Q: The target is a cupin domain-containing protein from Staphylococcus: MTINIRLKENLEEIIHYPDSLWQHIMLHTQLDQTILGYIPLHWHNDLQLMVVTCGTIQIEIANQTVVLKKDQALFINTNVVHKIEGLEADTSFYCWNIGLPDATDYVNYKYVNQIINTLDKHPYMKINGVNVEEKILIEKIKNVGELFEAKDKHCQLNILSEYYIV

The starting binder is a nanobody, numbered sequentially along its chain: QVQLQESGGGLVQPGGSLRLSCAASGSVSSILELGWYRQAPGKQREQVATIDTTGHTLYADSVKGRFTISRDNAKNTVYLQMNSLKPEDTAVYYCNAHGYGKGGRPDQSWGQGTQVTVSS

The predicted pose of the binder on its target:
Amino acid sequence: MTINIRLKENLEEIIHYPDSLWQHIMLHTQLDQTILGYIPLHWHNDLQLMVVTCGTIQIEIANQTVVLKKDQALFINTNVVHKIEGLEADTSFYCWNIGLPDATDYVNYKYVNQIINTLDKHPYMKINGVNVEEKILIEKIKNVGELFEAKDKHCQLNILSEYYIV
Amino acid sequence: QVQLQESGGGLVQPGGSLRLSCAASGSVSSILELGWYRQAPGKQREQVATIDTTGHTLYADSVKGRFTISRDNAKNTVYLQMNSLKPEDTAVYYCNAHGYGKGGRPDQSWGQGTQVTVSS
């Protein structure tokens, strides 16, 4: 699937959620299949979790250059500008954007707020997968990606369960 | 904070050329992308061309092959070479800088604009 990122003039990404009741989207991005071959400078008011599935990416974020290899993950906090490039051919990753719930979405608000309160105000956090806890988290992110691709009927509840246990 | 100063606009006949310049000053190390936008009367401002710190360029489809963006890092200046100008290129052209601020948050600066008029 060719992905064309849509940006406002201020580089805010325009995100269209597939489910109006729960504002999140997961994409399995193949960088070579994007229109630009990379993800241009942008930001969004979503939390973002990503894990490299093939190849290596370089991310410009918060005045830093972060490199992710296969099976490494990155958390990106809301409203942090970033750009993503592949460092080799056939580079792919899961990218999970999670919108912040409002008060009318009480069930999702409770679970998402528990995640937010755990993550603190860091602009990003790299997850190297070097200890058991990190390996479990990375596998949970990959499981979320598989659930999205399989279009499981109970996808939302399964995804929240994976996230909450972490 | 970044300040941007445009120059090089003016009146030109169809098929002619202009070169716009934009000098950046202030917190120039925070700049991640420089670019040109334009706004014709009664229309929304649109992206024309951008260039980032690694040299990646983006062009609007309407200007591809006619316009070229470039930058001089020593002078902190971005240029827009506009060739084969058409009446529909008539607009105020604005220089824009996208960068980061506190906590990695987006920051954006605009110049005051320079008029480009393409008319016979």

All structures and changes in binding here are predicted, not measured.

Could Pro106Tyr give the binder a tighter hold on the target?

A: No, a far looser hold is predicted. In the starting design, our first reference, this CDR3 proline rests against the target's Trp43. With tyrosine, no reliable binding arrangement emerges, perhaps because the large ring fits poorly.

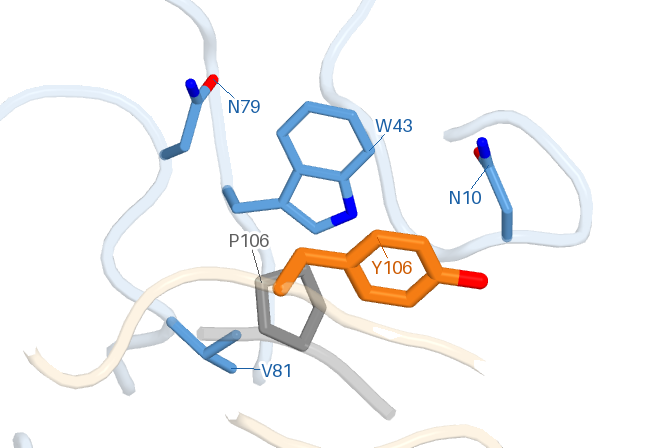
Pro106Tyr near target Asn10, Trp43 and Val81, with the old side chain gray, the new one orange and target residues blue. The close-ups each come from a single predicted structure, whose polar contacts are dashed; the text follows the consensus of the predictions, so the two can differ.

Q: Is the effect of Pro106Arg on affinity enhancing, neutral or detrimental?

A: Strongly detrimental, by prediction. A long, charged side chain replaces the compact ring beside target Trp43, and the binder's placement becomes uncertain. That contact may favor something nonpolar.

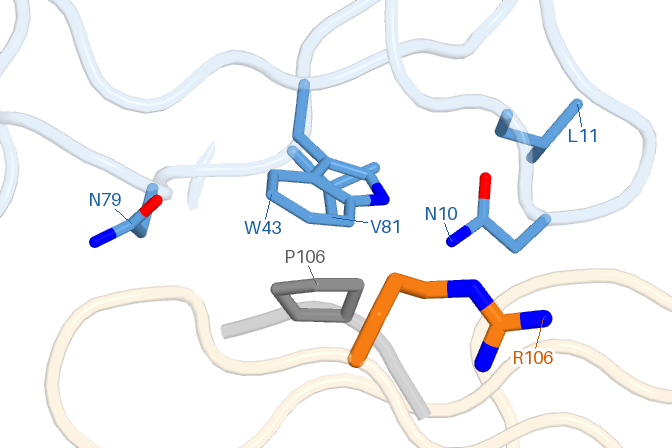
Pro106Arg near target Asn10, Leu11 and Trp43.

Q: Should Asp52Trp/His98Gln be considered a gain-of-binding design?

A: No, it is expected to lose much of its binding. In the reference, CDR2's Asp52 forms a salt bridge with target Lys83, while CDR3's His98 hydrogen-bonds to the backbone of target Glu9 and touches Asn10 and Leu11. The new design has no dependable pose, and either swap could be responsible.

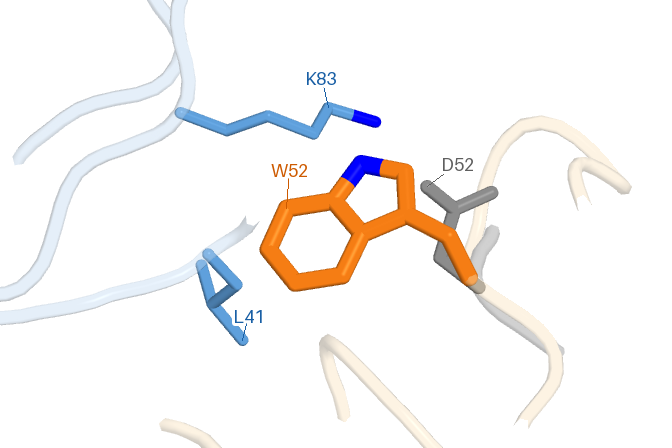
Asp52Trp, overlaid on the reference pose, near target Leu41 and Lys83.

Q: Could Pro106Glu tighten the hold?

A: No, the modelled hold is far looser, with no trustworthy fit. Both charges now fare badly in place of proline, suggesting that the spot beside target Trp43 is a poor home for charged groups.

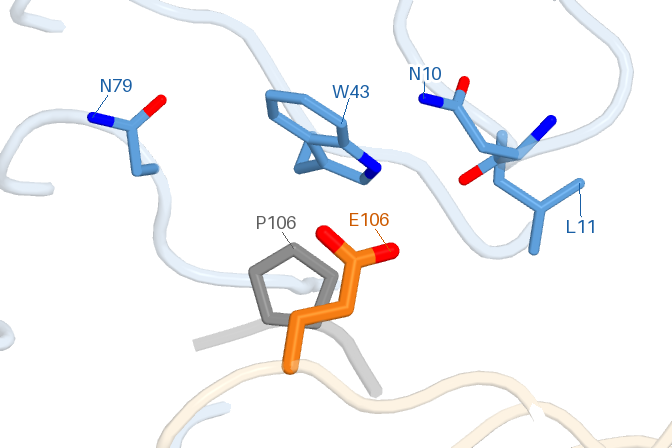
Pro106Glu, overlaid on the reference pose, near target Asn10, Leu11 and Trp43.

Q: How would you classify Thr54Glu/Gln108His?

A: Strongly detrimental to predicted affinity, with the binding arrangement in doubt. CDR2's Thr54 hydrogen-bonds to target Lys83, and CDR3's Gln108 lies against target Asn10. A glutamate at 54 might be repelled by the target's nearby Glu60 and Glu85, but the swaps' effects cannot be separated.

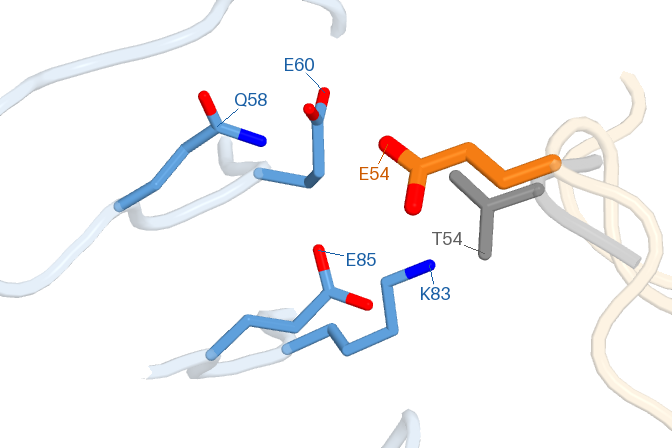
Thr54Glu near target Glu60, Lys83 and Glu85.

Q: Does Gly103Ser count as a gain of binding?

A: No, a large loss is predicted, and the binder finds no convincing position. This CDR3 glycine only grazes target Val80 and Pro123, so its contacts do not explain the result.

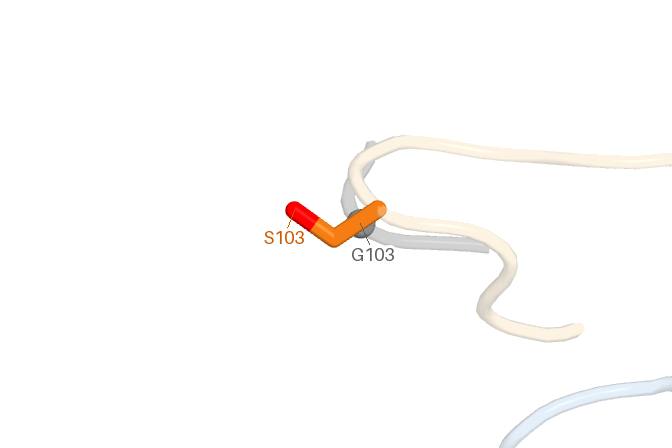
Gly103Ser, with no target residue close enough to be drawn.

Q: Could Asp52Pro give a firmer grip?

A: No, a far weaker one is computed, without a reliable pose. Proline cannot keep aspartate's salt bridge to target Lys83, and its constrained backbone may also distort CDR2.

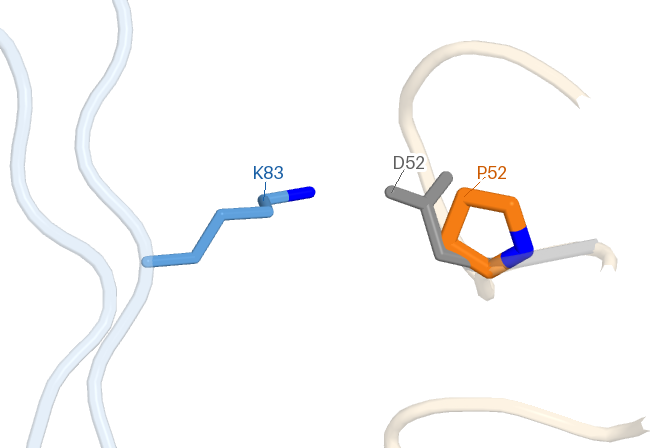
Asp52Pro, overlaid on the reference pose, near target Lys83.

Q: Is Asp52Asn/Arg105Lys enhancing, neutral or detrimental?

A: Strongly detrimental in the prediction, which settles on no clear arrangement. Asparagine keeps roughly aspartate's shape but lacks the charge that pairs with target Lys83. CDR3's Arg105 only brushes target Asn79, and lysine preserves its charge. The lost salt bridge is the likelier cause, though this pair cannot prove it.

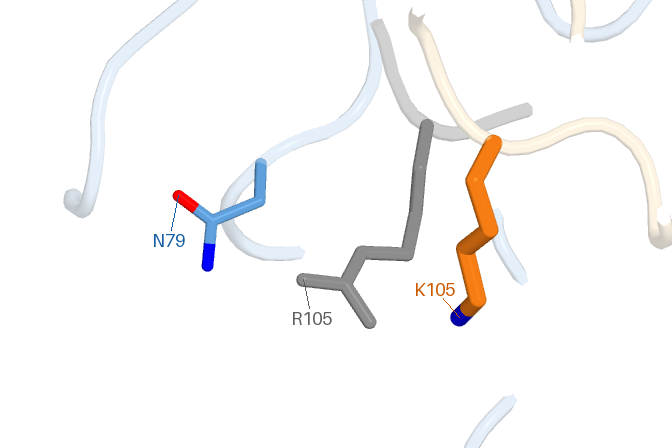
Arg105Lys, overlaid on the reference pose, near target Asn79.

Q: Should His56Val be considered a gain-of-binding swap?

A: No, predicted binding falls steeply and the pose becomes unreliable. CDR2's His56 lies against target Tyr38 and Glu85, hydrogen-bonding to the latter. Valine has neither the flat ring nor a hydrogen-bonding group, which plausibly accounts for the loss.

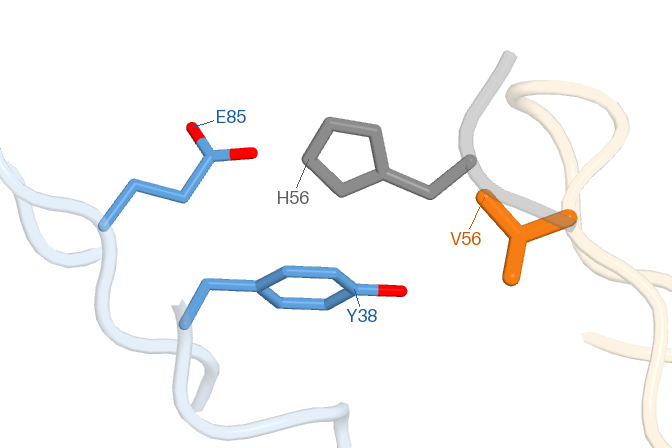
His56Val near target Tyr38 and Glu85.

Q: Could Tyr100His/Pro106Leu give the binder a tighter hold?

A: Yes, a tighter hold is predicted, and this design becomes the reference. In CDR3, Tyr100 touches and hydrogen-bonds to target Asn63; histidine bonds to that residue's backbone and contacts both it and Ala62. Leu106 keeps proline's contact with target Trp43 and adds Asn10 and Leu11, while the binder's His98 loses touch with Asn10.

Leucine may suit this partly nonpolar patch because it is uncharged and less bulky than tyrosine. Still, neither swap can be credited alone.

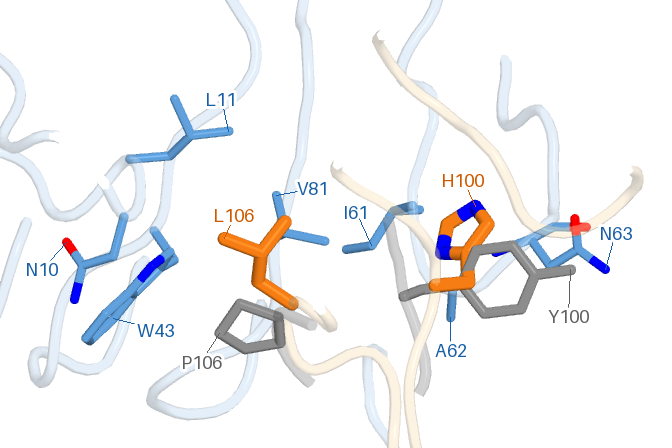
Tyr100His/Pro106Leu near target Asn10, Leu11, Trp43, Ala62 and Asn63.

Q: How would you classify Thr54Ser?

A: Enhancing, by prediction, so it joins the reference. Serine keeps threonine's hydrogen bond to target Lys83 and adds one to Glu85, although the binder's Gln108 loses contact with target Asn10. Shedding the methyl group may let the hydroxyl reach both partners.

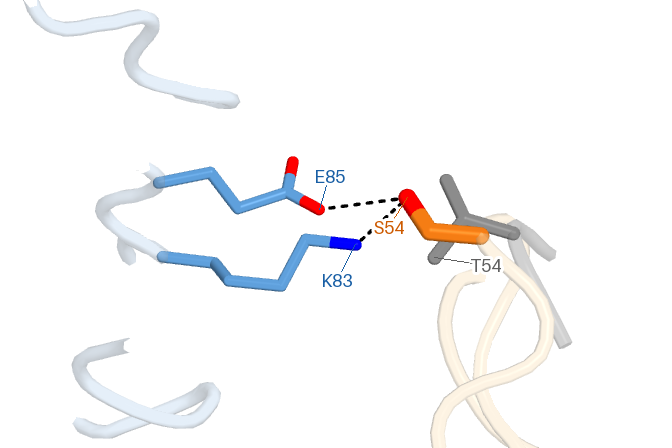
Thr54Ser near target Lys83 and Glu85.

Q: Is Leu58Ile a gain-of-binding swap?

A: No, predicted binding is about the same, and the reference stands. CDR2's Leu58 nestles against target Leu36, whereas isoleucine only skims Leu36, Tyr38 and Pro40. The exact shape of this nonpolar side chain seems to matter little.

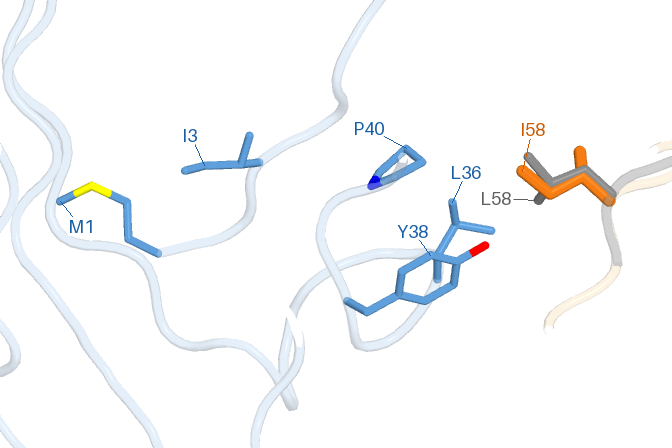
Leu58Ile near target Leu36, Tyr38 and Pro40.

Q: Could Gly103Arg strengthen the hold?

A: No, the modelled hold stays similar, so glycine remains. Where glycine grazes target Val80 and Pro123, arginine reaches target Lys121, bringing two positive charges close together. Added contact and repulsion may cancel. Since arginine is tolerated, the earlier serine result is hard to blame on a strict need for glycine, though the reference has since changed.

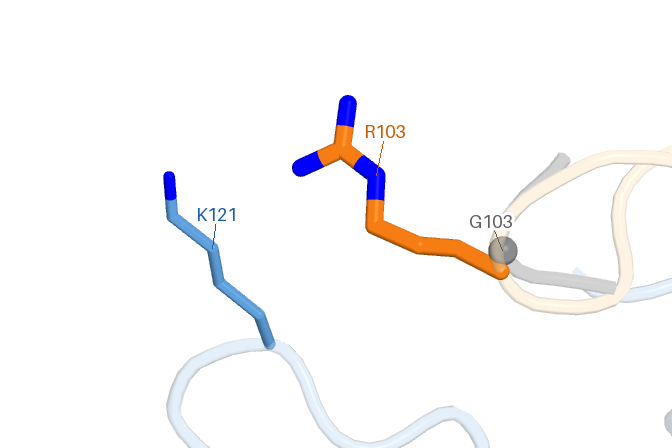
Gly103Arg near target Lys121.

Q: Is Asp52Lys enhancing, neutral or detrimental?

A: Strongly detrimental, as computed, with no credible pose. The swap puts a positive charge where aspartate pairs with target Lys83, probably turning attraction into repulsion. Every replacement so far at 52 removes the negative charge, and each of those designs fares badly.

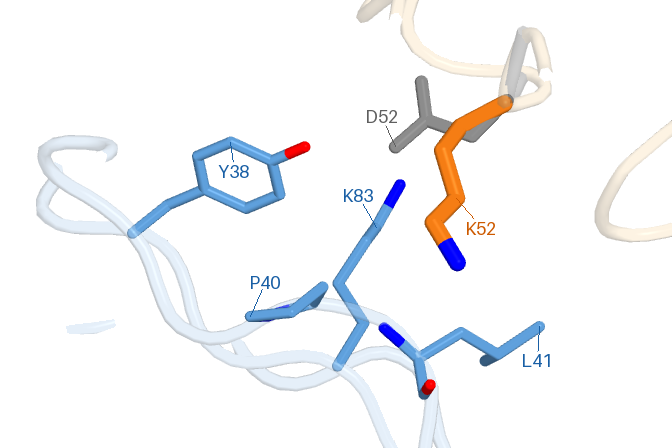
Asp52Lys, overlaid on the reference pose, near target Tyr38, Leu41 and Lys83.

Q: Should His98Trp be considered a gain of binding?

A: No, a large loss is expected. His98 touches target Leu11, and tryptophan extends this to Asn10 and Leu41. Elsewhere, however, the binder's framework Tyr37 loses its contact with target Glu9, framework Arg45 loses its salt bridge to Glu9, and Leu106 parts from target Asn10. The bigger ring appears to gain local contact by displacing more valuable interactions.

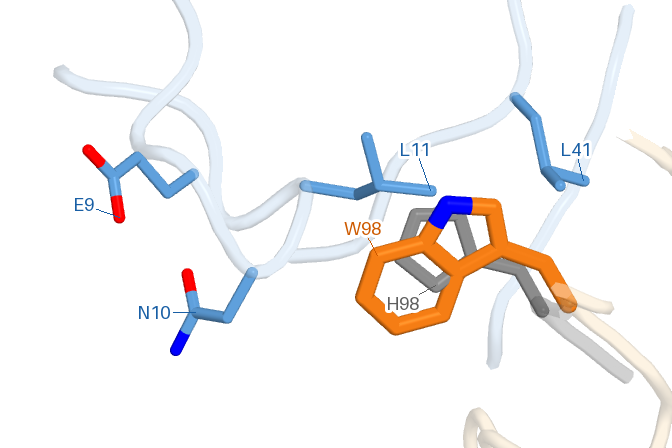
His98Trp near target Glu9, Asn10, Leu11 and Leu41.

Q: Could Ser29His give a tighter hold?

A: No, the predicted hold is much the same, and the swap is not kept. Serine and histidine alike make only glancing contact with target Asn63, so this CDR1 position seems peripheral.

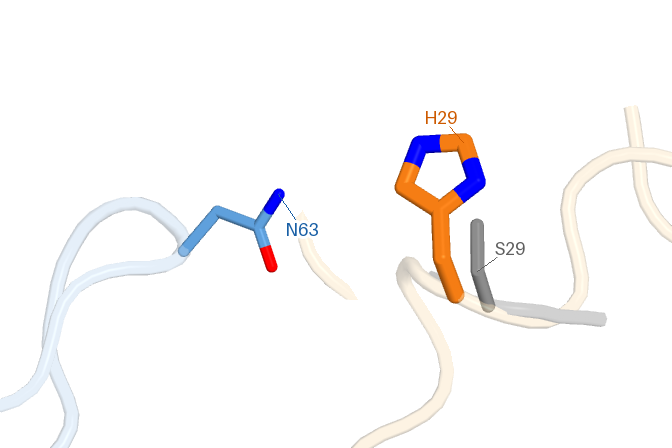
Ser29His near target Asn63.

Q: How would you classify Ser54Lys?

A: Strongly detrimental to predicted affinity. Serine's hydrogen bonds to target Lys83 and Glu85 give way to salt bridges with Glu60 and Glu85, and the binder's Arg45 gains contact with target Glu9. Those attractive-looking contacts do not explain the drop. Possibly a long, positive side chain sits badly beside target Lys83, where a small hydroxyl fits.

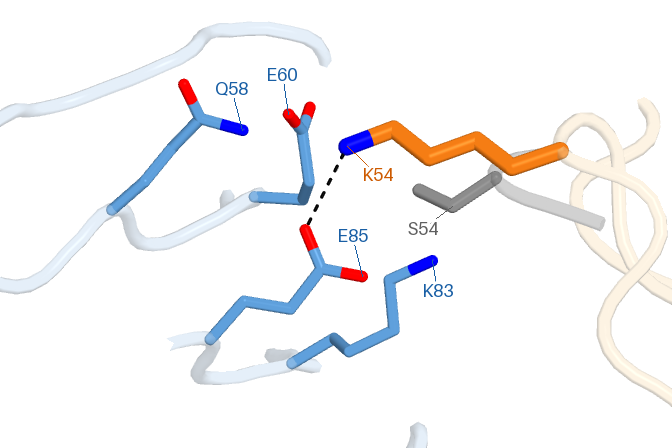
Ser54Lys near target Glu60, Lys83 and Glu85.

Q: Should Leu32Ala be considered a gain-of-binding swap?

A: Yes, it is predicted to gain binding, and it becomes the reference. In CDR1, alanine still touches target Leu41, as leucine does. The binder's Thr53 and His100 both gain hydrogen bonds to target Glu60, and His100 also rests against it. Meanwhile His100 gives up its bond to the backbone of target Asn63, and Leu106 loses a contact with target Val81. The smaller side chain may let neighboring loops settle toward Glu60.

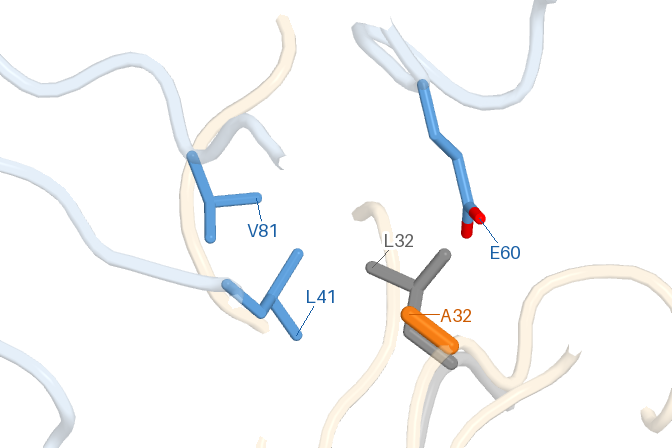
Leu32Ala near target Leu41, Glu60 and Val81.

Q: Which design is best overall?

A: The one carrying Leu32Ala/Thr54Ser/Tyr100His/Pro106Leu, which is predicted to bind far better than the start, with a confidently modelled interface: QVQLQESGGGLVQPGGSLRLSCAASGSVSSIAELGWYRQAPGKQREQVATIDTSGHTLYADSVKGRFTISRDNAKNTVYLQMNSLKPEDTAVYYCNAHGHGKGGRLDQSWGQGTQVTVSS

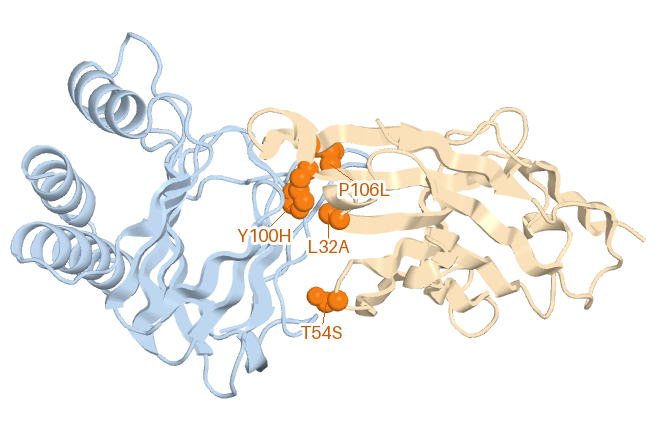
The final complex, with the target pale blue, the binder pale orange and side chains that differ from the start as orange spheres.

Q: What does this target want from a binder?

A: The predictions favor a polar network around the target's Glu60, Lys83 and Glu85. On the binder, that means a negative Asp52 paired with Lys83, small hydroxyl side chains at 53 and 54, and His56 bonding to Glu85 while lying against Tyr38.

In the binder's CDR3, they favor His100 bonding to target Glu60 together with nonpolar Leu106 against target Asn10, Leu11 and Trp43, though those two swaps are only seen as a pair. His98 meets target Leu11, and Gly104 makes a backbone hydrogen bond with target Val81. Elsewhere, a small Ala32 suits target Leu41, leucine or isoleucine serves at 58 near target Leu36, and framework Tyr37, Arg45 and Trp110 gather around target Glu9.

The predictions argue against removing the charge at binder position 52, long charged side chains at 54, valine at 56, tryptophan at 98, serine at 103, and charged residues or tyrosine at 106. They also give little reward for extra contacts that disturb the existing network.